Substitutions in a nanobody against a VRR-NUC domain-containing protein

The target is a bacterial VRR-NUC domain-containing protein, and the binder is a nanobody. Residues are numbered sequentially along each chain as shown.

Target sequence: MSNGVVEGFNPAKKPKKREFKIEDYLKEQVEKIGGKCYKFVSPGYDGMPDRIVVFSGCVIFVETKRPGKKPRALQKIRLEELQMQGVITAVVSTKKEADFIVDFLSTRYWRT
Starting nanobody, the first parent sequence: EVQLVESGGGLVQAGGSLRLSCVASGIIIRYHVIAWYRQPPGNERDWVATIRGDRTDYADSVKGRFTVSRDNAKNTLYLQMNSLEPEDTATYYCWDLNYQIWGQGTLVTVSS

Structure prediction before any mutation:
């Protein structure tokens, strides 16, 4: 197991090691396969997922959370409402979870 | 409290068949993207198959041999595995994409 220093990393501006920018990671990984990851805002309708991921005709509404956090009650209700309409949703809080979403997009049948 | 529980694993001779089950609670699997993964001894988890609604997709290594089906009344996903090969030996997991929940796994051993 190796732990190399990333090129371009600035130790003097050390990021807080406990904080994880999952939304940035998700966006980066989705863009690598040619998809888009947009911030989703629904004025006047609280609890909606905060990201829309799109790739090749597939749309996933994503609720991003810090590691160890769960969707709030209203957010869970919104996820269930979307699911019942046949919309794919996901809750993503770790890099590994994001990687599984991207793998689903890159290998799935959403292509016609 | 979303839970997935796999069962049906065991020892089988090459060329044989097994049917795995994944019983879900806390979600309605008909509305979710559910996948089977497998982890061969000493290796990483590999994608096997995915179901969403009436659509199914399979990894190339299992096409024509494995079939996913769902019983909505029992909230249960099945993986029918035919023409098993020693290379199919692995712990098999079901995974819910929407909440990123894994089952505990069920071991399949295929002897030559």
């Amino acid at each position: 197991m190796s732990n190399g220093v990333v090129e371009g990393f600035n130790p003097a501006k050390k990021p807080k090691k406990r904080e994880f920018k999952i939304e940035d990671y998700l966006k980066e990984q989705v863009e690598k396969i040619g998809g888009k990851c947009y911030k989703f805002v629904s004025p006047g309708y609280d609890g909606m997922p905060d990201r829309i991921v799109v790739f090749s005709g597939c749309v996933i509404f994503v609720e991003t959370k810090r590691p160890g956090k769960k969707p709030r009650a209203l957010q869970k209700i919104r996820l269930e409402e979307l699911q019942m309409q046949g919309v794919i949703t996901a809750v993503v809080s770790t890099k590994k979870e994001a990687d599984f979403i991207v793998d689903f997009l890159s290998t799935r049948y959403w292509r016609t | 409290e979303v839970q997935l529980v796999e069962s049906g694993g065991g020892l089988v001779q090459a060329g044989g068949s097994l049917r795995l089950s994944c019983v879900a609670s806390g979600i309605i699997i008909r509305y979710h993207v559910i996948a089977w993964y497998r982890q061969p001894p000493g290796n990483e988890r590999d994608w096997v198959a995915t179901i969403r609604g009436d659509r199914t997709d399979y990894a190339d290594s299992v096409k024509g041999r494995f079939t996913v089906s769902r019983d909505n009344a029992k909230n249960t996903l099945y993986l029918q595995m035919n023409s098993l090969e020693p290379e199919d030996t692995a712990t098999y997991y079901c995974w819910d994409l929407n909440y990123q929940i894994w089952g505990q796994g069920t071991l399949v051993t295929v002897s030559s």

Everything said here about structure and binding is inferred by computation, not observed in an experiment.

The first round pairs two neighbours in the binder's CDR3, Y99L/Q100V. With Y99L/Q100V, the binder may well bind the target far less avidly, by prediction. In the parent sequence, Y99 packs against the target's V91, while Q100 lies against the target's E97 and hydrogen-bonds to its backbone. The variant has no dependable modelled placement, so its new contacts cannot be read. One plausible factor is that valine's side chain cannot form the hydrogen bond that glutamine makes. The two substitutions are not separated, and neither is kept.

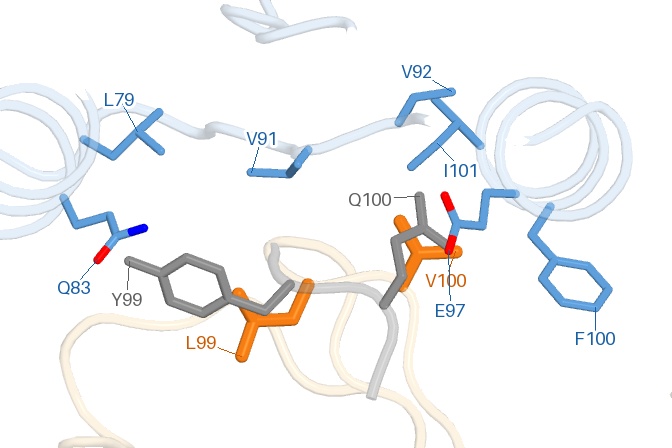
Close-up of Y99L and Q100V, with the old side chains in gray, the new ones in orange and target residues including V91, E97 and F100 in blue. These views use one predicted model apiece and draw its polar contacts as dashes; a bond that most other predictions lack is treated as absent in the text.

The second round joins CDR2 to CDR3 with R52A/Y99W. With R52A/Y99W introduced, the predicted affinity of the binder for the target falls. R52 of the parent sequence hydrogen-bonds to the backbone of the target's G86 and packs on its I88; Y99 touches V91. The variant's pose is again too uncertain to compare. Alanine is short and uncharged, so it probably cannot replace arginine's reach or its hydrogen bond. The parent sequence is unchanged.

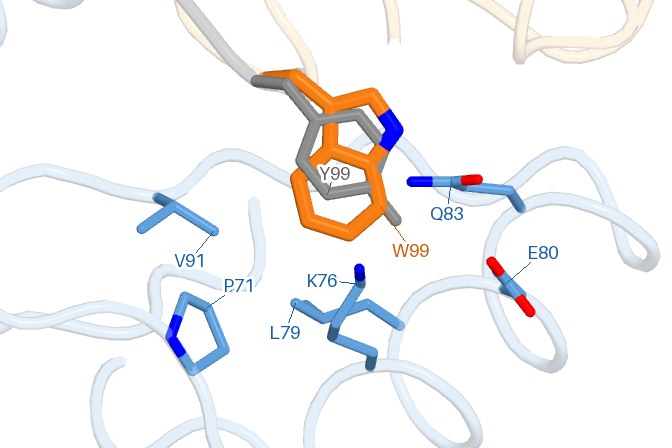
Close-up of Y99W, with target residues P71, K76, L79, E80, Q83 and V91.

The third round tests Y99W alone. Now, when it comes to Y99W, binding to the target is predicted to stay about where it was. The tryptophan keeps the contact with the target's V91 and adds K76, L79, E80 and Q83. Why these extra contacts bring no predicted gain is not clear from the model. The result does suggest that R52A accounts for much of the previous round's loss. Y99 stays in the parent sequence.

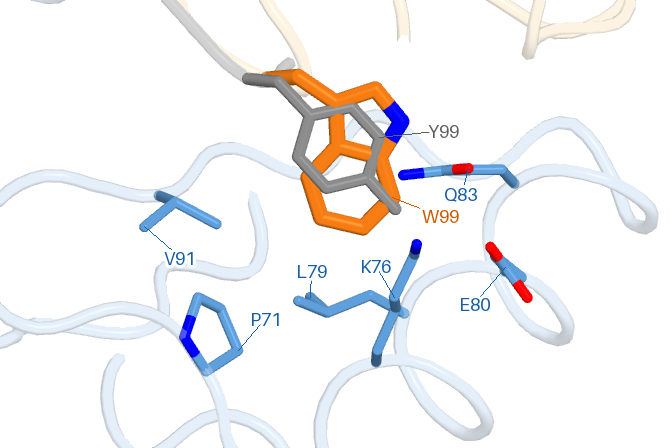
Close-up of Y99W on its own, with target residues P71, K76, L79, E80, Q83 and V91.

The fourth round turns to the next CDR3 residue, with N98W. If this binder is edited by N98W, it is expected to bind the target much less strongly. N98 packs on the target's T89, with hydrogen bonds to its side chain and backbone, and also pairs backbone to backbone with V91. No reliable pose shows what the tryptophan does instead. Its bulk may simply be too great for this spot. N98 remains.

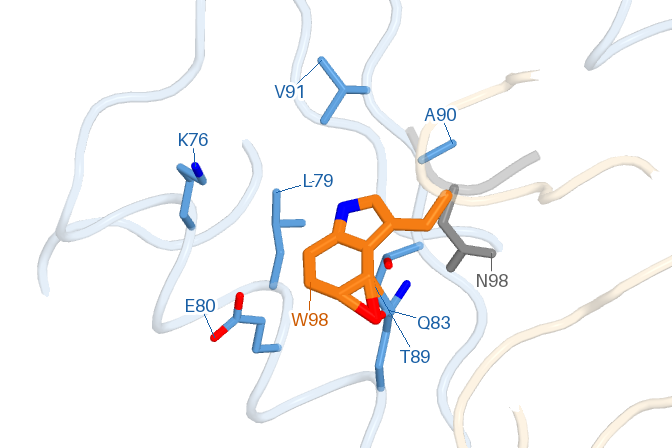
Close-up of N98W, with target residues K76, L79, E80, Q83, T89, A90 and V91.

The fifth round places a different side chain at the same position, N98M. With N98M, the binder may well bind the target more avidly, according to the prediction. Methionine gives up the side-chain hydrogen bonds to the target's T89 but still packs there, and it reaches L79, E80 and Q83 as well. The backbone pairing with V91 survives. Nearby, Y31 gains a backbone hydrogen bond to Q83 as H32 loses its contacts there, and Y99 exchanges V91 for a hydrogen bond to E80. A slimmer nonpolar side chain than tryptophan probably suits the space better. M98 joins the parent sequence.

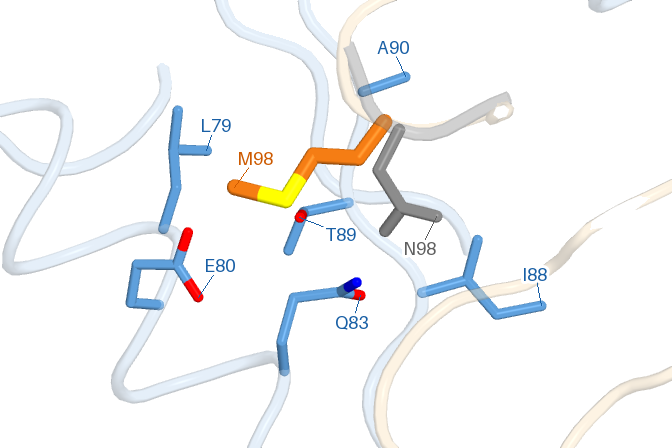
Close-up of N98M, with target residues L79, E80, Q83, I88, T89 and A90.

The sixth round combines CDR2 and CDR3 in Y58F/Y99W. With Y58F/Y99W introduced, the predicted affinity of the binder for the target rises. Position 58 has no steady target contact before the change, and F58 only grazes the target's R108. W99 gives up the hydrogen bond to E80 and packs on P71, K76 and V91. Elsewhere, W47 reaches T107, D57 hydrogen-bonds to the backbone of Y109, and D60 forms a salt bridge with R108. Tryptophan's broad aromatic surface may help, but the pair was changed together. Both substitutions enter the parent sequence.

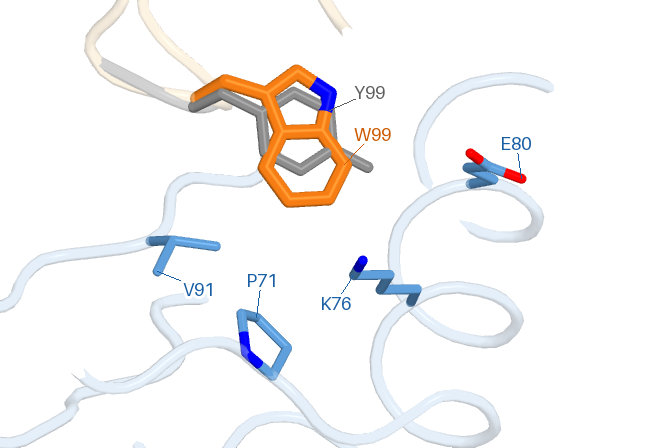
Close-up of Y99W, with target residues P71, K76, E80 and V91.

The seventh round is D57T/L97F, again one residue each from CDR2 and CDR3. Now, when it comes to D57T/L97F, binding to the target is predicted to get better. T57 keeps the hydrogen bond to the backbone of the target's Y109 and trades packing on R108 and Y109 for T112. F97 retains leucine's contacts with I88, A90, I101 and F104, and adds T89 and L105. There are costs: Y37 loses a hydrogen bond to D103, and R52 loses the one to G86. The larger aromatic ring likely fills this mostly nonpolar patch more fully, though D57T may contribute too. T57 and F97 are carried forward.

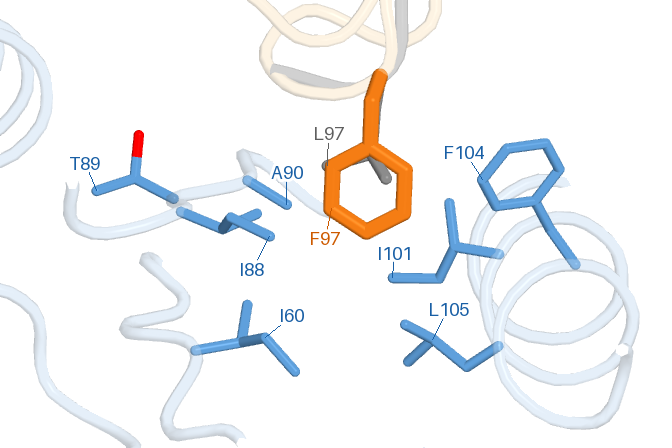
Close-up of L97F, with target residues I60, I88, T89, A90, I101, F104 and L105.

The eighth round trims two side chains, Y31A in CDR1 and T50S in CDR2. If this binder is edited by Y31A/T50S, it is predicted to bind the target less strongly. A31 still touches the target's Q83 and M84 and keeps its backbone hydrogen bond to Q83. S50 makes only slight contact with F104, Y109 and W110, where T50 had packed on F104 and W110. R52 regains its hydrogen bond to G86, but W95 loses I101. Less side-chain surface at both positions is a reasonable explanation, with the shares unknown. The parent sequence stands.

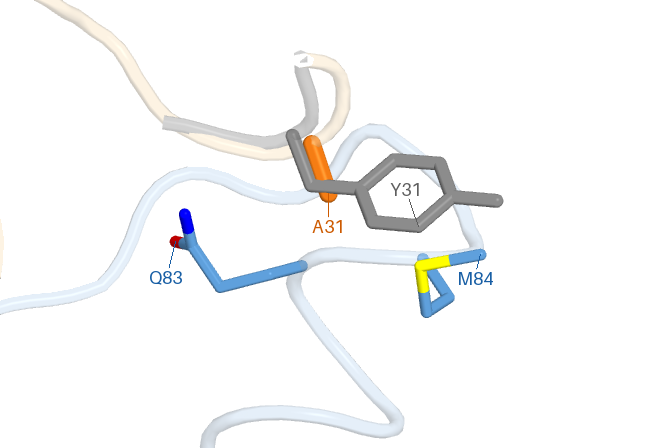
Close-up of Y31A, with target residues Q83 and M84.

The ninth round reverses one earlier change, F58Y. With F58Y, the binder may well bind the target about as before, the prediction suggests. Neither phenylalanine nor tyrosine has a steady target contact here, so the added hydroxyl has little to act on. This hints that Y58F added little to the sixth round's gain, although the surrounding sequence has changed since. F58 is kept.

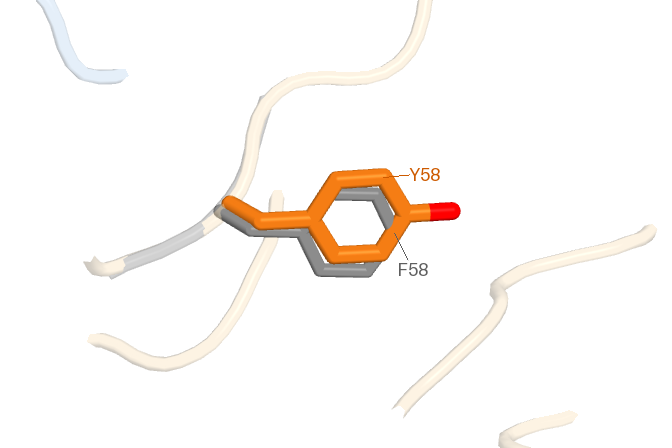
Close-up of F58Y, where no target residue is close enough to be drawn.

The tenth round is T50A/F97W. With T50A/F97W introduced, the predicted affinity of the binder for the target falls sharply. T50 packs on the target's F104 and W110, and F97 covers I88, T89, A90, I101, F104 and L105. The model settles on no trustworthy arrangement for the variant. Tryptophan may be too large for the space that phenylalanine occupies, but alanine at 50 could also contribute. Neither is adopted.

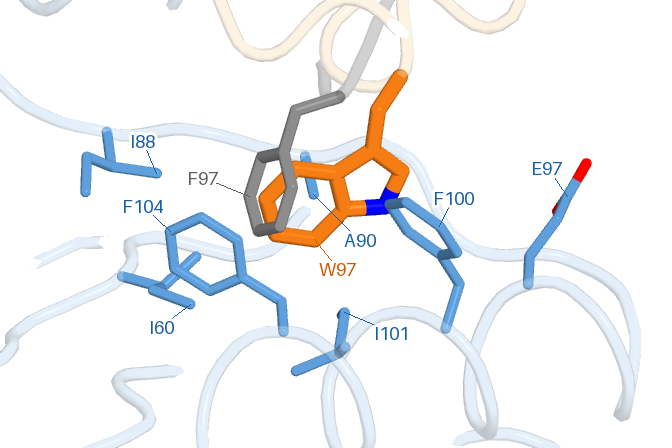
Close-up of F97W, with target residues I60, I88, A90, E97, F100, I101 and F104.

The eleventh round changes CDR1 alone, with Y31R. Now, when it comes to Y31R, binding to the target is predicted to get worse. Y31 packs on the target's Q83 and M84 and makes a backbone hydrogen bond to Q83; R31 keeps only M84. Elsewhere, F97 gains I60 while W95 loses I101. A charged side chain is probably a poorer partner for nonpolar M84 than an aromatic ring. Y31 stays.

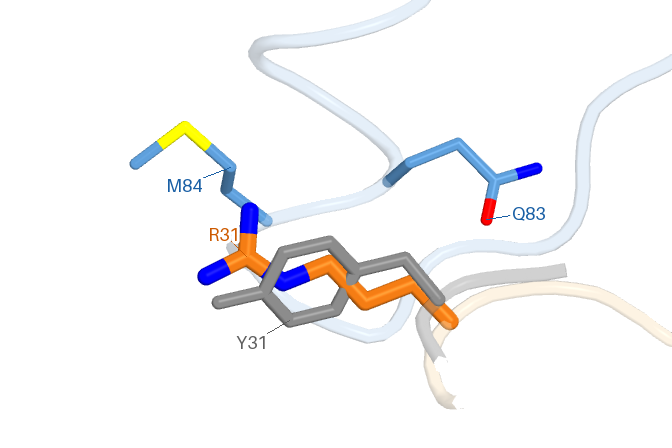
Close-up of Y31R, with target residues Q83 and M84.

The twelfth round is V33L/R55F, in CDR1 and CDR2. If this binder is edited by V33L/R55F, it is predicted to bind the target more strongly. L33 packs on the target's F104 where V33 had packed on I88. F55 adds W110 and R111 to the contact R55 already had with T112. In exchange, R52 loses W110 and T57 loses its hydrogen bond to the backbone of Y109. An aromatic ring at 55 plausibly suits neighbouring W110, but the pair's effects are not separated. Both join the parent sequence.

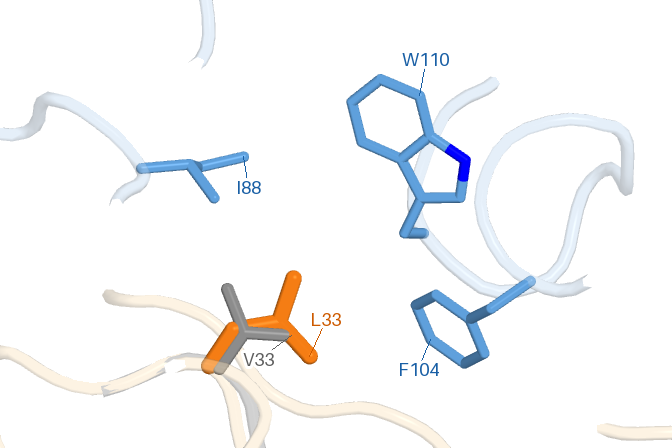
Close-up of V33L, with target residues I88, F104 and W110.

The thirteenth round is H32Y/F97N. With H32Y/F97N, the binder may well bind the target far less avidly, by prediction. H32 hydrogen-bonds to the target's E80, and F97 still covers its nonpolar patch from I88 to L105. The variant's own contacts cannot be trusted. Small, polar asparagine is a likely poor substitute for phenylalanine there, though H32Y is not cleared. The parent sequence is retained.

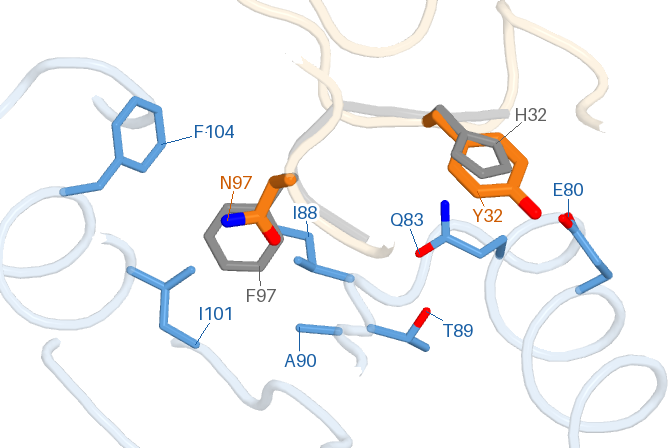
Close-up of H32Y and F97N laid onto the earlier design's pose, with target residues E80, Q83, I88, T89, A90, I101 and F104.

The fourteenth round is F55K/M98Q. With F55K/M98Q introduced, the predicted affinity of the binder for the target falls. K55 loses all steady contact with the target's W110, R111 and T112. Q98 hydrogen-bonds to Q83 and T89 and keeps the backbone pairing with V91, but no longer packs on L79 or E80. Y31 also loses its backbone hydrogen bond to Q83. Swapping two nonpolar side chains for polar ones probably costs more than the new hydrogen bonds return. F55 and M98 remain.

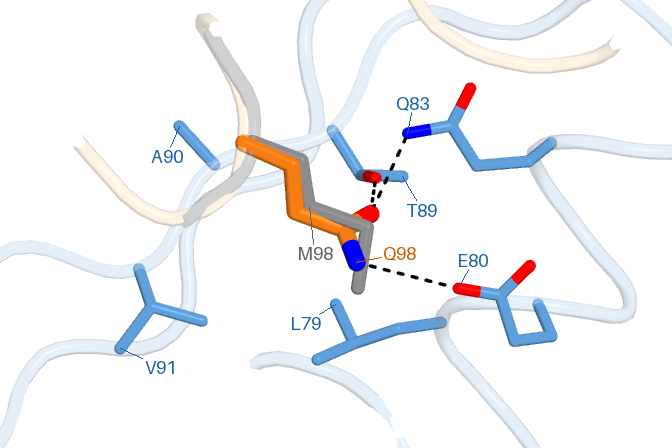
Close-up of M98Q, with target residues L79, E80, Q83, T89, A90 and V91.

The fifteenth round is Y31N/F97L. Now, when it comes to Y31N/F97L, binding to the target is predicted to get much worse. N31 still packs on the target's Q83 and M84 but loses the backbone hydrogen bond to Q83. L97 keeps I88, A90 and F104 and gives up T89, I101 and L105. F55 also loses W110 and R111. Leucine's smaller surface is a plausible part of the cause, with asparagine's share unresolved. Neither is kept.

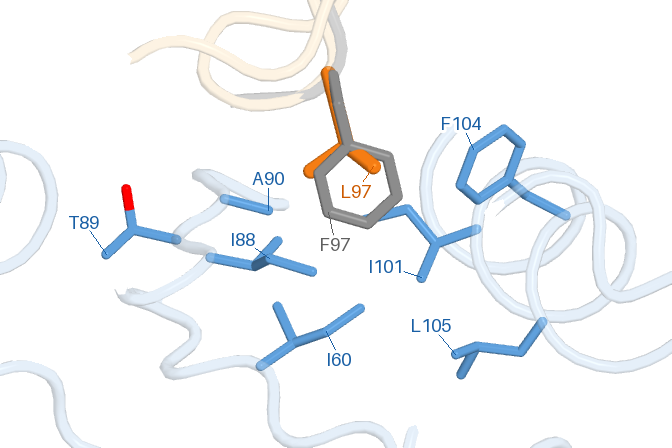
Close-up of F97L, with target residues I60, I88, T89, A90, I101, F104 and L105.

The sixteenth round is T50F/W95V, in CDR2 and CDR3. If this binder is edited by T50F/W95V, it is predicted to bind the target less strongly. T50 hydrogen-bonds to the backbone of the target's Y109; F50 instead packs on F104, T107 and Y109. W95 packs on F100, I101 and F104, whereas V95 just brushes F100. F55 loses W110 and R111 as well. Valine probably offers too little surface to replace tryptophan, though T50F may share the blame. T50 and W95 stay.

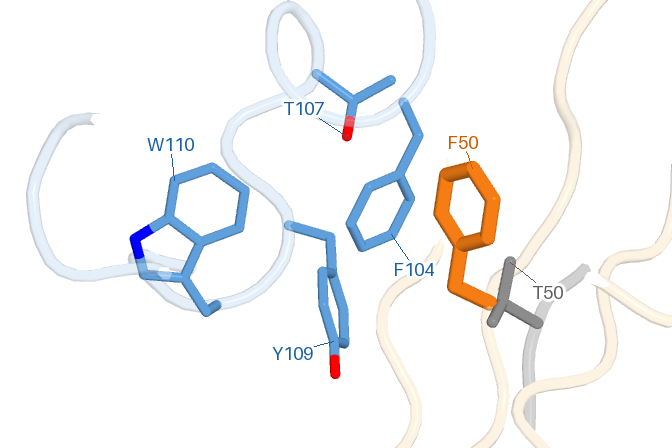
Close-up of T50F, with target residues F104, T107, Y109 and W110.

The seventeenth round is R52L/F97Y. With R52L/F97Y, the binder may well bind the target far less avidly, the prediction indicates. R52 packs on the target's I88, and F97 holds its usual nonpolar patch. With no credible pose for the variant, the contacts offer no explanation. Tyrosine's added hydroxyl may be unwelcome in nonpolar surroundings, but R52L could matter just as much. The parent sequence is unaltered.

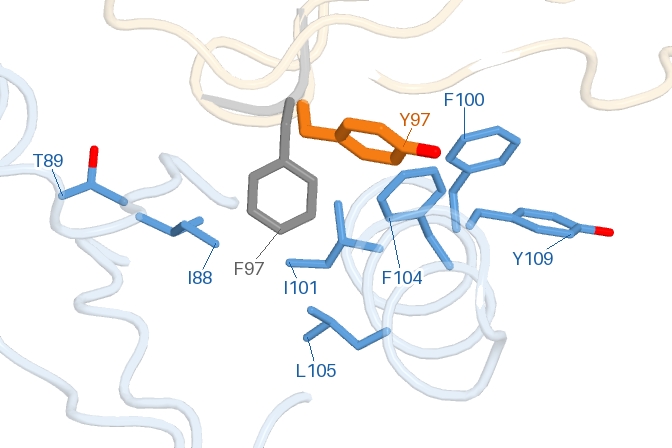
Close-up of F97Y laid onto the earlier design's pose, with target residues I88, T89, F100, I101, F104, L105 and Y109.

The eighteenth round is W95H/M98V. With W95H/M98V introduced, the predicted affinity of the binder for the target falls steeply. H95 keeps the target's F100 but loses I101 and F104. V98 retains the backbone pairing with V91 and packs only on Q83. Hydrogen bonds from Y31 to Q83 and from H32 to E80 disappear too. Both new side chains are smaller, which probably leaves nonpolar surface uncovered. Neither is adopted.

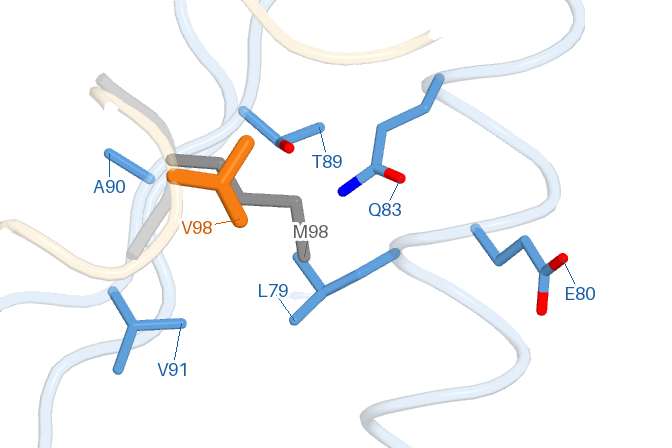
Close-up of M98V, with target residues L79, E80, Q83, T89, A90 and V91.

The best design overall is therefore the parent sequence from the twelfth round, carrying V33L, R55F, D57T, Y58F, L97F, N98M and Y99W. It is predicted to bind far better than the starting nanobody.

Final nanobody: EVQLVESGGGLVQAGGSLRLSCVASGIIIRYHLIAWYRQPPGNERDWVATIRGDFTTFADSVKGRFTVSRDNAKNTLYLQMNSLEPEDTATYYCWDFMWQIWGQGTLVTVSS

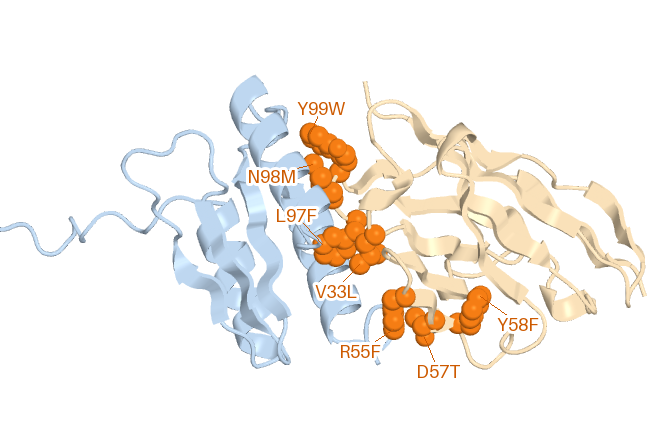
The whole final complex, with the target in pale blue, the binder in pale orange and the side chains that differ from the start as orange spheres.

What the predictions favor for this target is a largely nonpolar CDR3 surface. Position 97 faces the target's I88, A90, I101, F104 and L105, and phenylalanine is the best choice tried; leucine, tryptophan, tyrosine and asparagine all accompany losses, though always beside a second change. Position 98 favors methionine. Tryptophan alone does badly there, and glutamine and valine appear only in weaker pairs. Position 95 seems to need tryptophan's breadth against F100, I101 and F104. Tryptophan at 99 is neutral alone in the starting design, but belongs to a favorable pair once M98 is present.

Around this core, position 31 favors tyrosine over arginine, with alanine and asparagine also found in losing pairs. Position 55 appears to suit an aromatic side chain near W110, and lysine there loses contact. Leucine at 33 and threonine at 57 come from favorable pairs, so their own value is uncertain. It seems wise to leave T50 and R52 alone, since every pair that changes them fares worse. Position 58 tolerates phenylalanine or tyrosine equally. In short, the predictions favor broad nonpolar side chains that fit the central patch, and caution against shrinking them, making them polar or adding excess bulk.